# Interface edits in a nanobody against a Nannocystis protein

A methionine, flanked by a phenylalanine and a leucine, projects from a helix of the putative polyhydroxyalkanoic acid system protein of Nannocystis, the target of this nanobody (VHH). All structures and binding effects described here are computed, not measured.

Target sequence: MPKINLSRNHSLEPAVIKERITTLGAKLQEKYQAKTSWADDRTLNVKGTGVEGKLVISDNKVDVNLDLGFMLTPLKGKIEETLGKELEKLTAAS

Starting nanobody: QVQLVEYGGGSVQAGGYLRLSCVASGSISSIVSMGWYRQAPGKERELVASILSDGGTNYADSVKGRFTISRDNAKNTVYLQMNSLKPEDTAVYYCAAAYFAGVPRFYWGQGTQVTVSS

Here is the predicted structure of the unmutated complex.
Amino acid sequence: MPKINLSRNHSLEPAVIKERITTLGAKLQEKYQAKTSWADDRTLNVKGTGVEGKLVISDNKVDVNLDLGFMLTPLKGKIEETLGKELEKLTAAS
Amino acid sequence: QVQLVEYGGGSVQAGGYLRLSCVASGSISSIVSMGWYRQAPGKERELVASILSDGGTNYADSVKGRFTISRDNAKNTVYLQMNSLKPEDTAVYYCAAAYFAGVPRFYWGQGTQVTVSS
Repeated sequence: MPKINLSRNHSLEPAVIKERITTLGAKLQEKYQAKTSWADDRTLNVKGTGVEGKLVISDNKVDVNLDLGFMLTPLKGKIEETLGKELEKLTAAS
Repeated sequence: QVQLVEYGGGSVQAGGYLRLSCVASGSISSIVSMGWYRQAPGKERELVASILSDGGTNYADSVKGRFTISRDNAKNTVYLQMNSLKPEDTAVYYCAAAYFAGVPRFYWGQGTQVTVSS
């Protein structure tokens, strides 16, 4: 039921942003035991215990949409803050 | 580290009842919620009932009104009272704990079989 929706602008070339999102996917697998898989060149699916969603690349932004299971409700803010910081890093021009 | 041990599984006829319990030990102060999942053969594991540290509860629609989750903090134990059991409730029931000490993590018990015969 709890949802996390984040969006950050970027001005990166398609290959650069895709590689950075791939790196974030690897972090999600390692840190949060969540599986990730590309549905296409722009959509990275995320699925783990108590979490399901996607990261979507557009020409000028990245969107993160996650549904959290009820048991993770107390952690919504912490997860959102961590993902927001990671997304800010990966969308940075340098 | 958290260890979870389930008790109370077994076989009953449809319309019967069972009470499951889950005892938590280890670094339990970092547990933020506990709950019960179940997995029937050939199906994905699904959340059945959960209870947050603040007492908030949630139930799957399929068990609402029949199952009740409760907690005894003195014993670090969570219970699942299962009434009006149906053959569709047949599954391995797993206790789960959501844990946070910098990174969110789930811990699982070994599971206990519940079999409901018609």

Numbering is sequential along each chain and follows no antibody scheme. In the starting model, that methionine, target M71, lies among binder S33, Y37, L47, S50, A98 and F106. The binder's CDR2 loop covers target F70, while CDR3 reaches target Y32, L75, K78 and I79. Each round edits the best design so far.

## Round 1: S33E

Carrying S33E in CDR1, the nanobody is predicted to bind far more weakly than the starting design. S33 rests against target M71 and hydrogen-bonds to its backbone, whereas the glutamate variant cannot be placed reliably. Glutamate is longer, charged and normally unable to donate a hydrogen bond, so it probably cannot fill the hydroxyl's role. S33 stays.

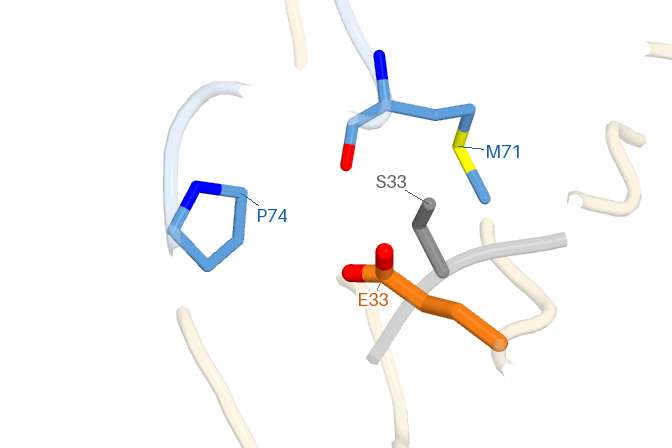
S33E beside target M71 and P74, with the old side chain in gray, the new one in orange and target residues in blue. The close-ups each come from a single predicted structure, whose polar contacts are dashed; the description keeps to bonds found in a majority of the models.

## Round 2: S50I

Predicted binding, given S50I in CDR2, drops sharply. S50 lies against target M71, and with isoleucine no dependable complex emerges. A branched side chain may be awkward to fit here, although no contacts are available to confirm this. The edit is discarded.

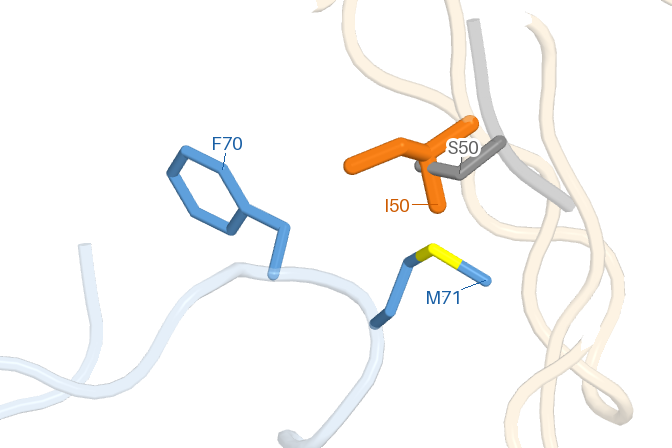
S50I with target F70 and M71.

## Round 3: V103T

V103T in CDR3 is likely a wash in the predictions. Valine leans on target Y32, while the similarly shaped but polar threonine holds no lasting contact. The valine contact therefore seems to contribute little. V103 is retained.

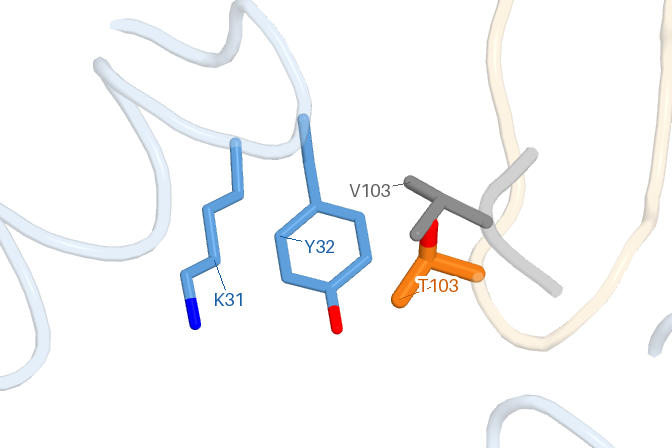
V103T near target K31 and Y32.

## Round 4: S50E

Here S50E lowers predicted binding. Glutamate reaches target F70 as well as M71, but binder Y37 loses target M71 and binder W108 loses target T49. Holding a charge against nonpolar side chains may cost more than the added contact returns. S50 stays.

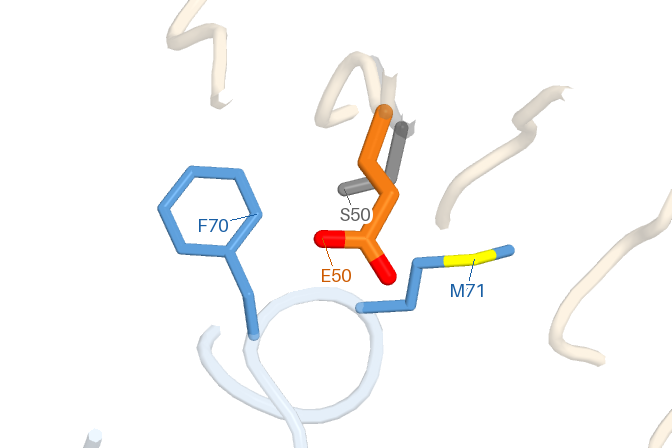
S50E beside target F70 and M71.

## Round 5: S33G

With S33G, the nanobody is expected to be a weaker binder than the best design so far. Glycine gives up the hydrogen bond to target M71 and only grazes that residue, and binder V103 leaves target Y32. Together with S33E, this suggests that the position needs a hydroxyl as well as small size. The edit is dropped.

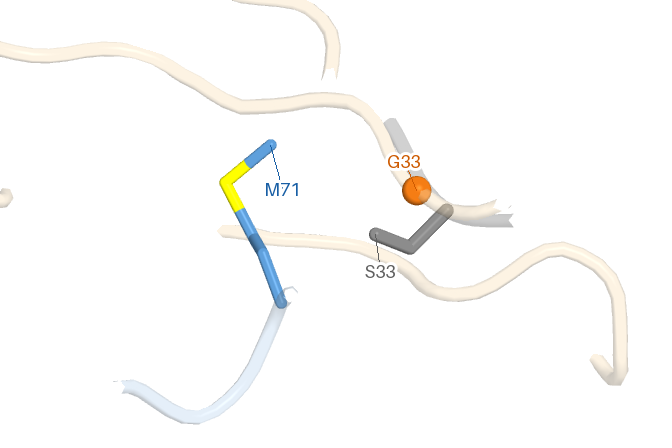
S33G next to target M71.

## Round 6: V32M, S50I and V103W

Modelled binding, given V32M, S50I and V103W, stays level. In CDR1, M32 keeps valine's contacts with target P74 and L75. I50 meets target F70 and M71, and W103 spreads beyond target Y32 to K27, K31, T82 and L83. Among other shifts, binder F100 loses target L75.

Isoleucine at position 50 can thus be accommodated in some settings. The broad tryptophan contact may offset its cost, but the combination does not establish that. None of these edits is kept.

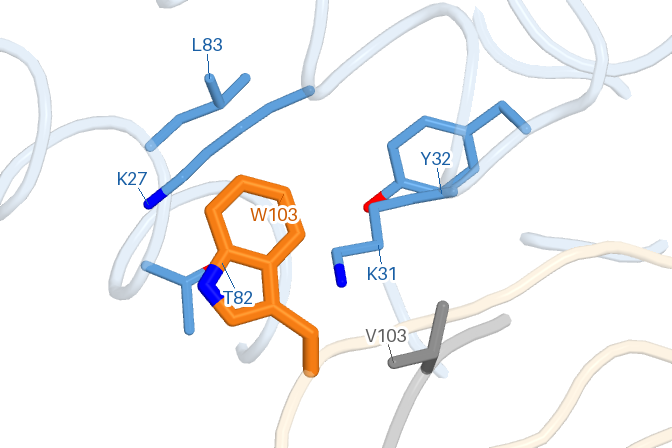
V103W among target K27, K31, Y32, T82 and L83.

## Round 7: F106W

F106W in CDR3 is predicted to be an improvement. Tryptophan preserves phenylalanine's packing against target T49, M71 and L72 and adds a hydrogen bond to the T49 backbone, while its own backbone bonds to target Q33. Binder Y37 moves from target M71 to T49, and binder L52 and A98 lose their hold on target T73 and M71, respectively.

The indole ring offers both a nonpolar face and an NH donor, which plausibly suits a spot where hydrophobic helix residues meet an exposed loop backbone. F106W is carried forward.

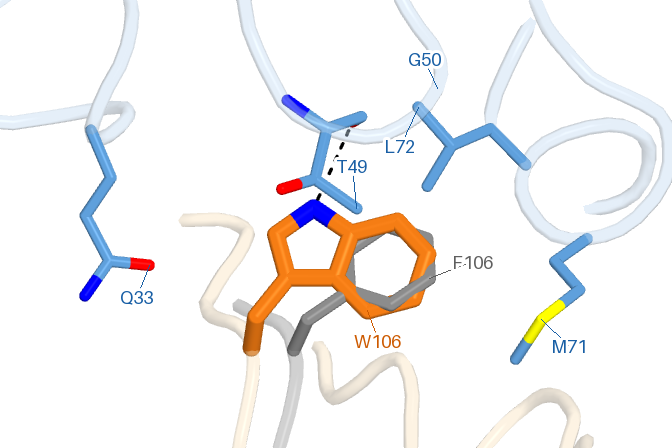
F106W with target Q33, T49, G50, M71 and L72.

## Round 8: A97L

Here A97L in CDR3 weakens computed binding. Both residues merely brush target M71. Binder Y37 and A96 gain contact with that methionine and binder R45 with target T49, but binder L52 loses M71, and binder V103 and P104 lose target Y32. The extra bulk probably repositions the loop without adding useful surface of its own. A97 stays.

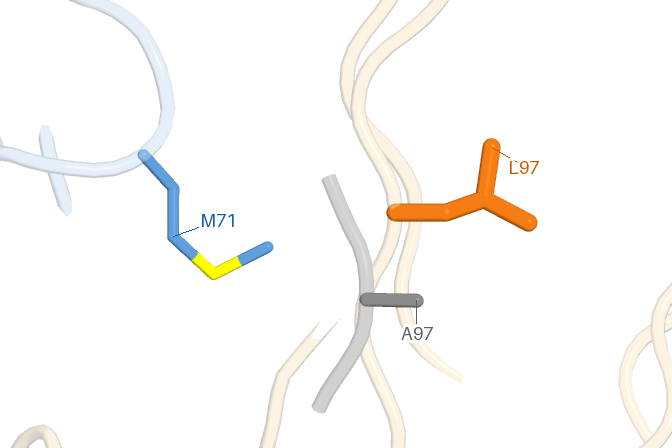
A97L near target M71.

## Round 9: F100I

Carrying F100I in CDR3, the design is predicted to bind less well. Isoleucine still touches target L75 and K78, as phenylalanine does. Some contacts form elsewhere, but binder V103 and P104 again leave target Y32, and binder L52 leaves target M71. An aromatic ring here may help hold the loop in position. F100 is retained.

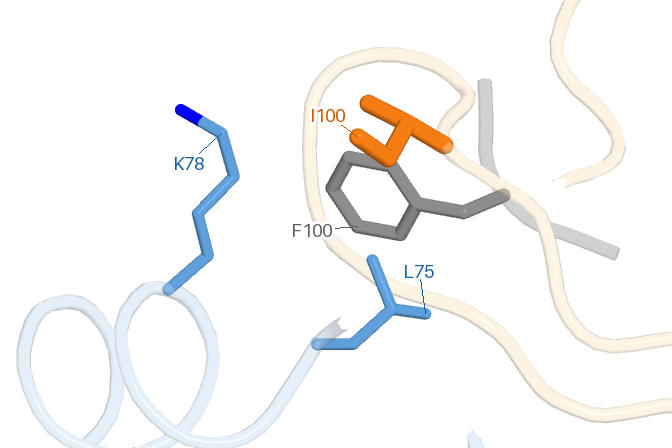
F100I against target L75 and K78.

## Round 10: M34V, D54S and N58D

Predicted binding rises with M34V in CDR1 and D54S and N58D in CDR2. Before and after, binder position 34 only skims target M71, position 54 has no persistent partner, and position 58 lies on target F70. The contacts do not explain the gain, and this round singles out no edit. All three are carried forward.

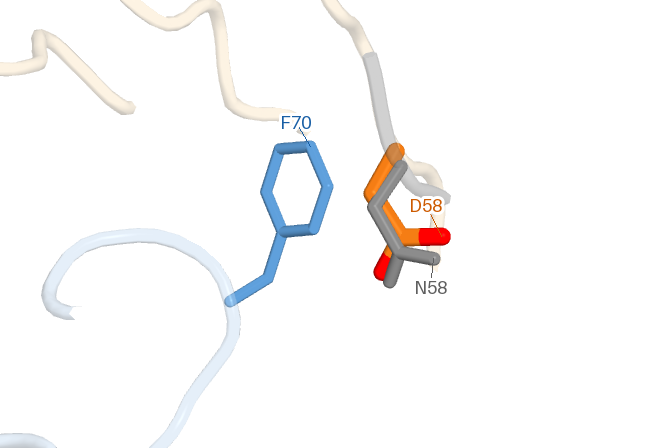
N58D beside target F70.

## Round 11: S50V, A96Y and G102I

The combination of S50V, A96Y and G102I is computed to be a large setback. Beforehand, S50 sits against target M71, and in CDR3, A96 grazes that methionine while G102 has no stable partner. The variant yields no trustworthy pose. Crowding around the methionine is plausible, as is lost flexibility at the glycine, and the two cannot be separated. The set is discarded.

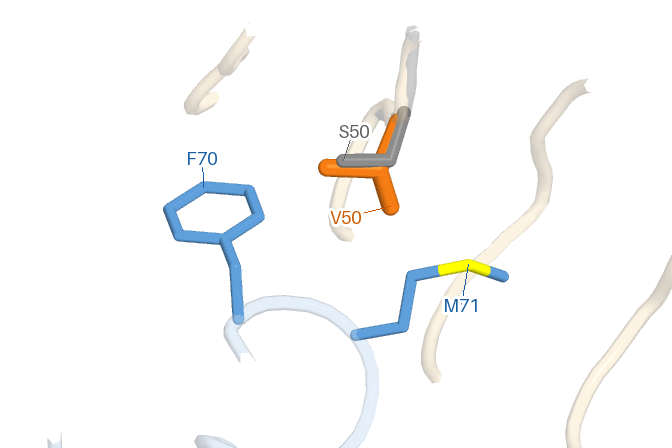
S50V, laid onto the earlier design's pose, with target F70 and M71.

## Round 12: V32I, G35A and P104Y

Here V32I, G35A and P104Y greatly lower predicted binding. In the best design so far, V32 contacts target P74 and L75, G35 in CDR1 lies at the edge of target M71, and P104 in CDR3 touches L75. After the edits, the binder's placement is uncertain. Each adds bulk, so any of them could spoil the fit, and none is kept.

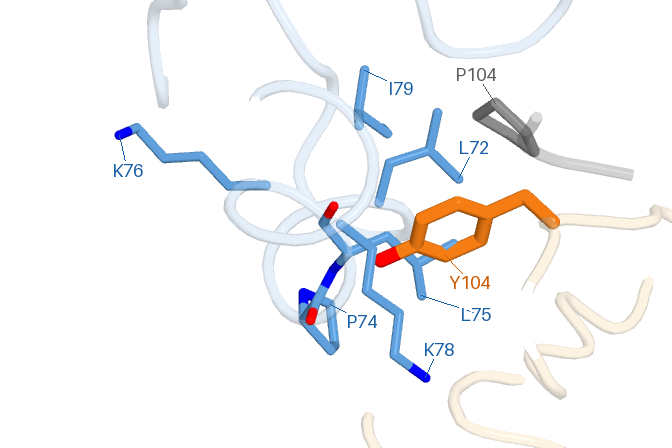
P104Y, laid onto the earlier design's pose, among target L72, P74, L75, K76, K78 and I79.

## Round 13: P104I

Carrying P104I, the nanobody is expected to be a stronger binder than the best design so far. Where proline rests only on target L75, isoleucine fits among target Y32, L72, L75 and I79 and forms a backbone-to-backbone hydrogen bond with target K31. Binder R105 gains a bond to the backbone of target E30, binder V103 moves from target Y32 to K31, and binder Y37 regains target M71.

Replacing proline frees a backbone NH and relaxes the loop's geometry, which probably lets it pair with the target while the aliphatic side chain fills a hydrophobic patch between helices. P104I is carried forward.

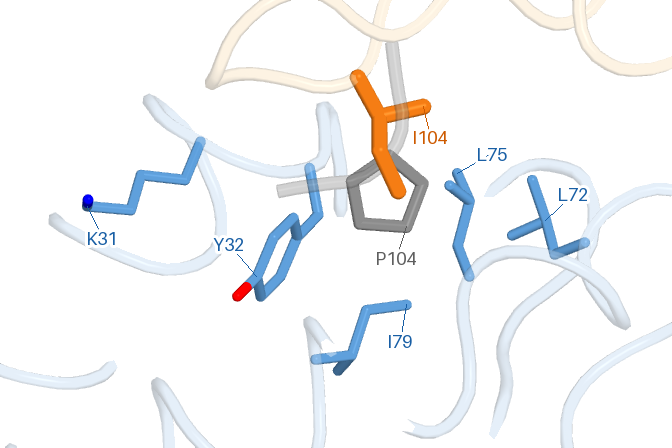
P104I with target K31, Y32, L72, L75 and I79.

## Round 14: V34M, G56A and F100Y

Computed binding, given V34M, G56A and F100Y, holds level. Tyrosine keeps the ring's contacts with target L75 and K78, binder positions 34 and 56 remain marginal to the interface, and binder Y37 loses target M71. The result is consistent with either aromatic residue serving at position 100, though opposing effects could cancel. The edits are not adopted.

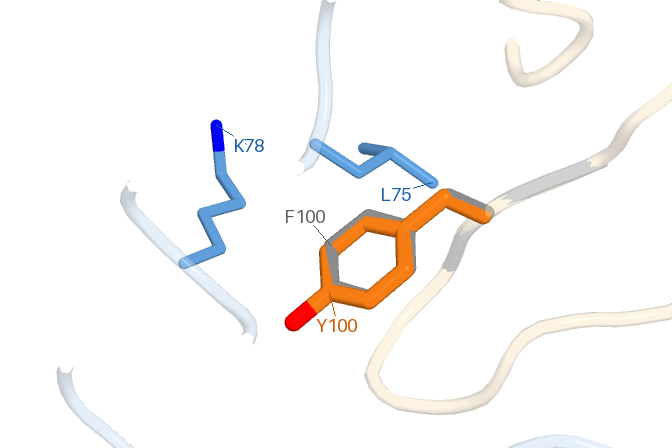
F100Y against target L75 and K78.

## Round 15: G56A

G56A alone is predicted to be a wash. Glycine and alanine both just brush target F70 from CDR2, so the added methyl appears neither to clash nor to bury much surface. G56 stays.

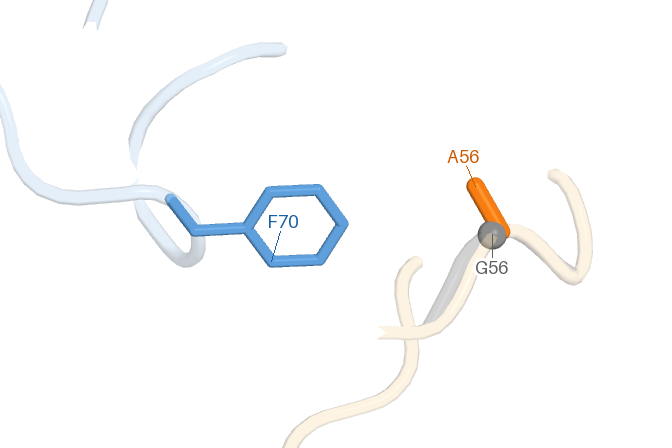
G56A near target F70.

## Round 16: A98V

Here A98V in CDR3 keeps modelled binding steady. Valine turns glancing contacts with target M71 and L72 into firm packing, but binder Y37 loses M71. One hydrophobic contact may simply replace another. A98 is retained.

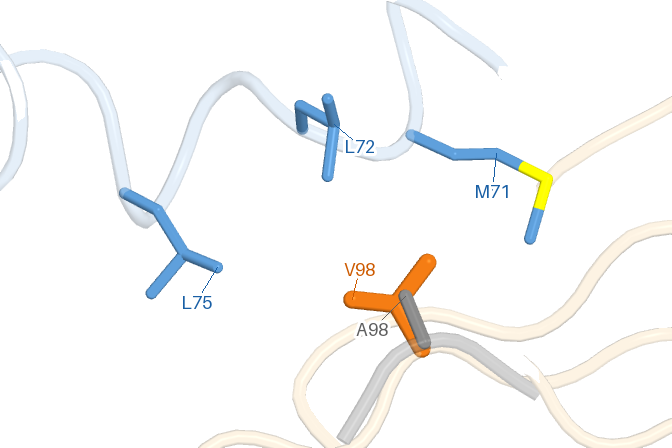
A98V with target M71, L72 and L75.

## Round 17: I28V

With I28V in CDR1, the design is predicted to bind much as before. Neither side chain makes a sustained contact with the target, so this conservative trim presumably leaves the interface undisturbed. I28 stays.

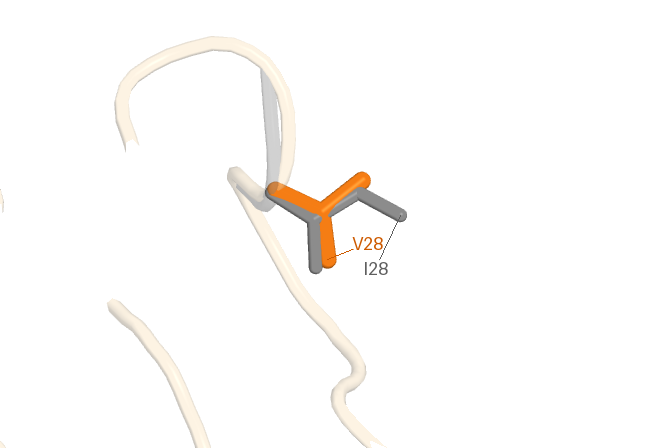
I28V, with no target residue close enough to be drawn.

## Round 18: G35Y, A96Y and I104S

Predicted binding falls steeply with G35Y, A96Y and I104S, and no reliable complex is obtained. The tyrosines replace very small residues bordering target M71, while serine removes the side chain that fits among target Y32, L72, L75 and I79. Crowding, lost hydrophobic packing or both may be responsible. The set is dropped.

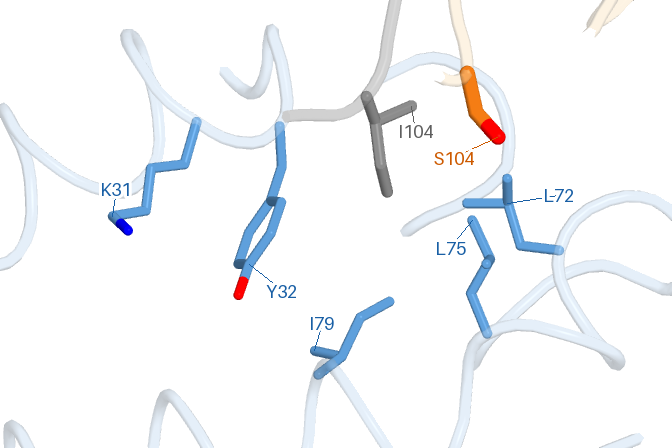
I104S, laid onto the earlier design's pose, with target K31, Y32, L72, L75 and I79.

## Round 19: W106T

W106T is expected to be a major setback. Threonine keeps the backbone hydrogen bond to target Q33 and still touches target T49, but it loses the bond to the T49 backbone and the packing against target M71 and L72. A new bond from binder R105 to the backbone of target K31 evidently does not compensate. Threonine is probably too short to bridge the target's loop and helix, and W106 stays.

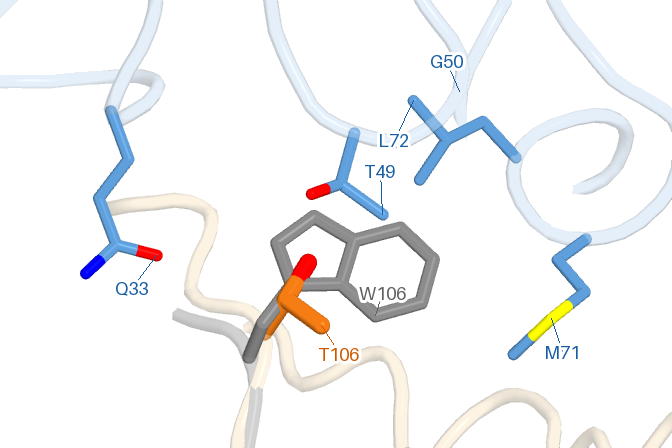
W106T with target Q33, T49, G50, M71 and L72.

## The resulting design

The overall best design comes from round 13 and carries M34V, D54S, N58D, P104I and F106W. It is predicted to bind far better than the starting nanobody, and its interface is modelled with confidence.

Final nanobody: QVQLVEYGGGSVQAGGYLRLSCVASGSISSIVSVGWYRQAPGKERELVASILSSGGTDYADSVKGRFTISRDNAKNTVYLQMNSLKPEDTAVYYCAAAYFAGVIRWYWGQGTQVTVSS

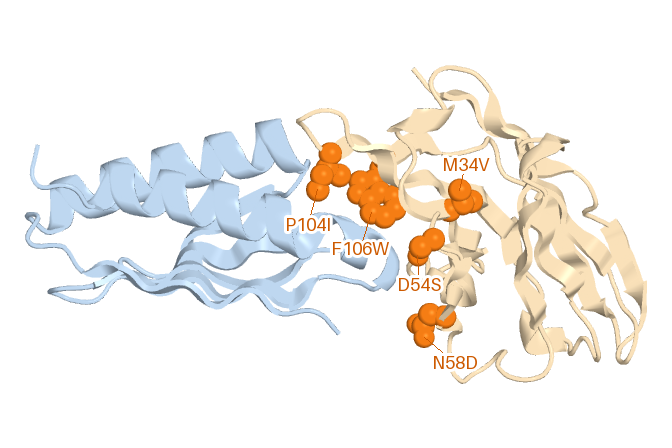
The whole final complex, with the target in pale blue, the binder in pale orange and the side chains that differ from the start as orange spheres.

## What this target wants from a binder

The predictions favor a binder that encloses target M71 and anchors CDR3 on the neighboring hydrophobic surface. Tryptophan at binder position 106 spans target T49, M71 and L72, and isoleucine at 104 fits among target Y32, L72, L75 and I79. Hydrogen bonds from this stretch of CDR3 to target E30, K31, Q33 and T49 accompany the packing. An aromatic residue at binder position 100 is preferred against target L75 and K78.

Around target M71 and F70, the models favor serines at binder positions 33 and 50, the former bonding to the target backbone, with binder Y37, L47 and L52 providing nonpolar walls. Binder V34, S54 and D58 are supported only as a group.

The predictions argue against glutamate at binder position 33 or 50, glycine at 33, isoleucine at 50 on its own, leucine at 97 and a short side chain at 106. They also disfavor the tested combinations that enlarge binder G35 or A96, small residues at the rim of the space occupied by target M71.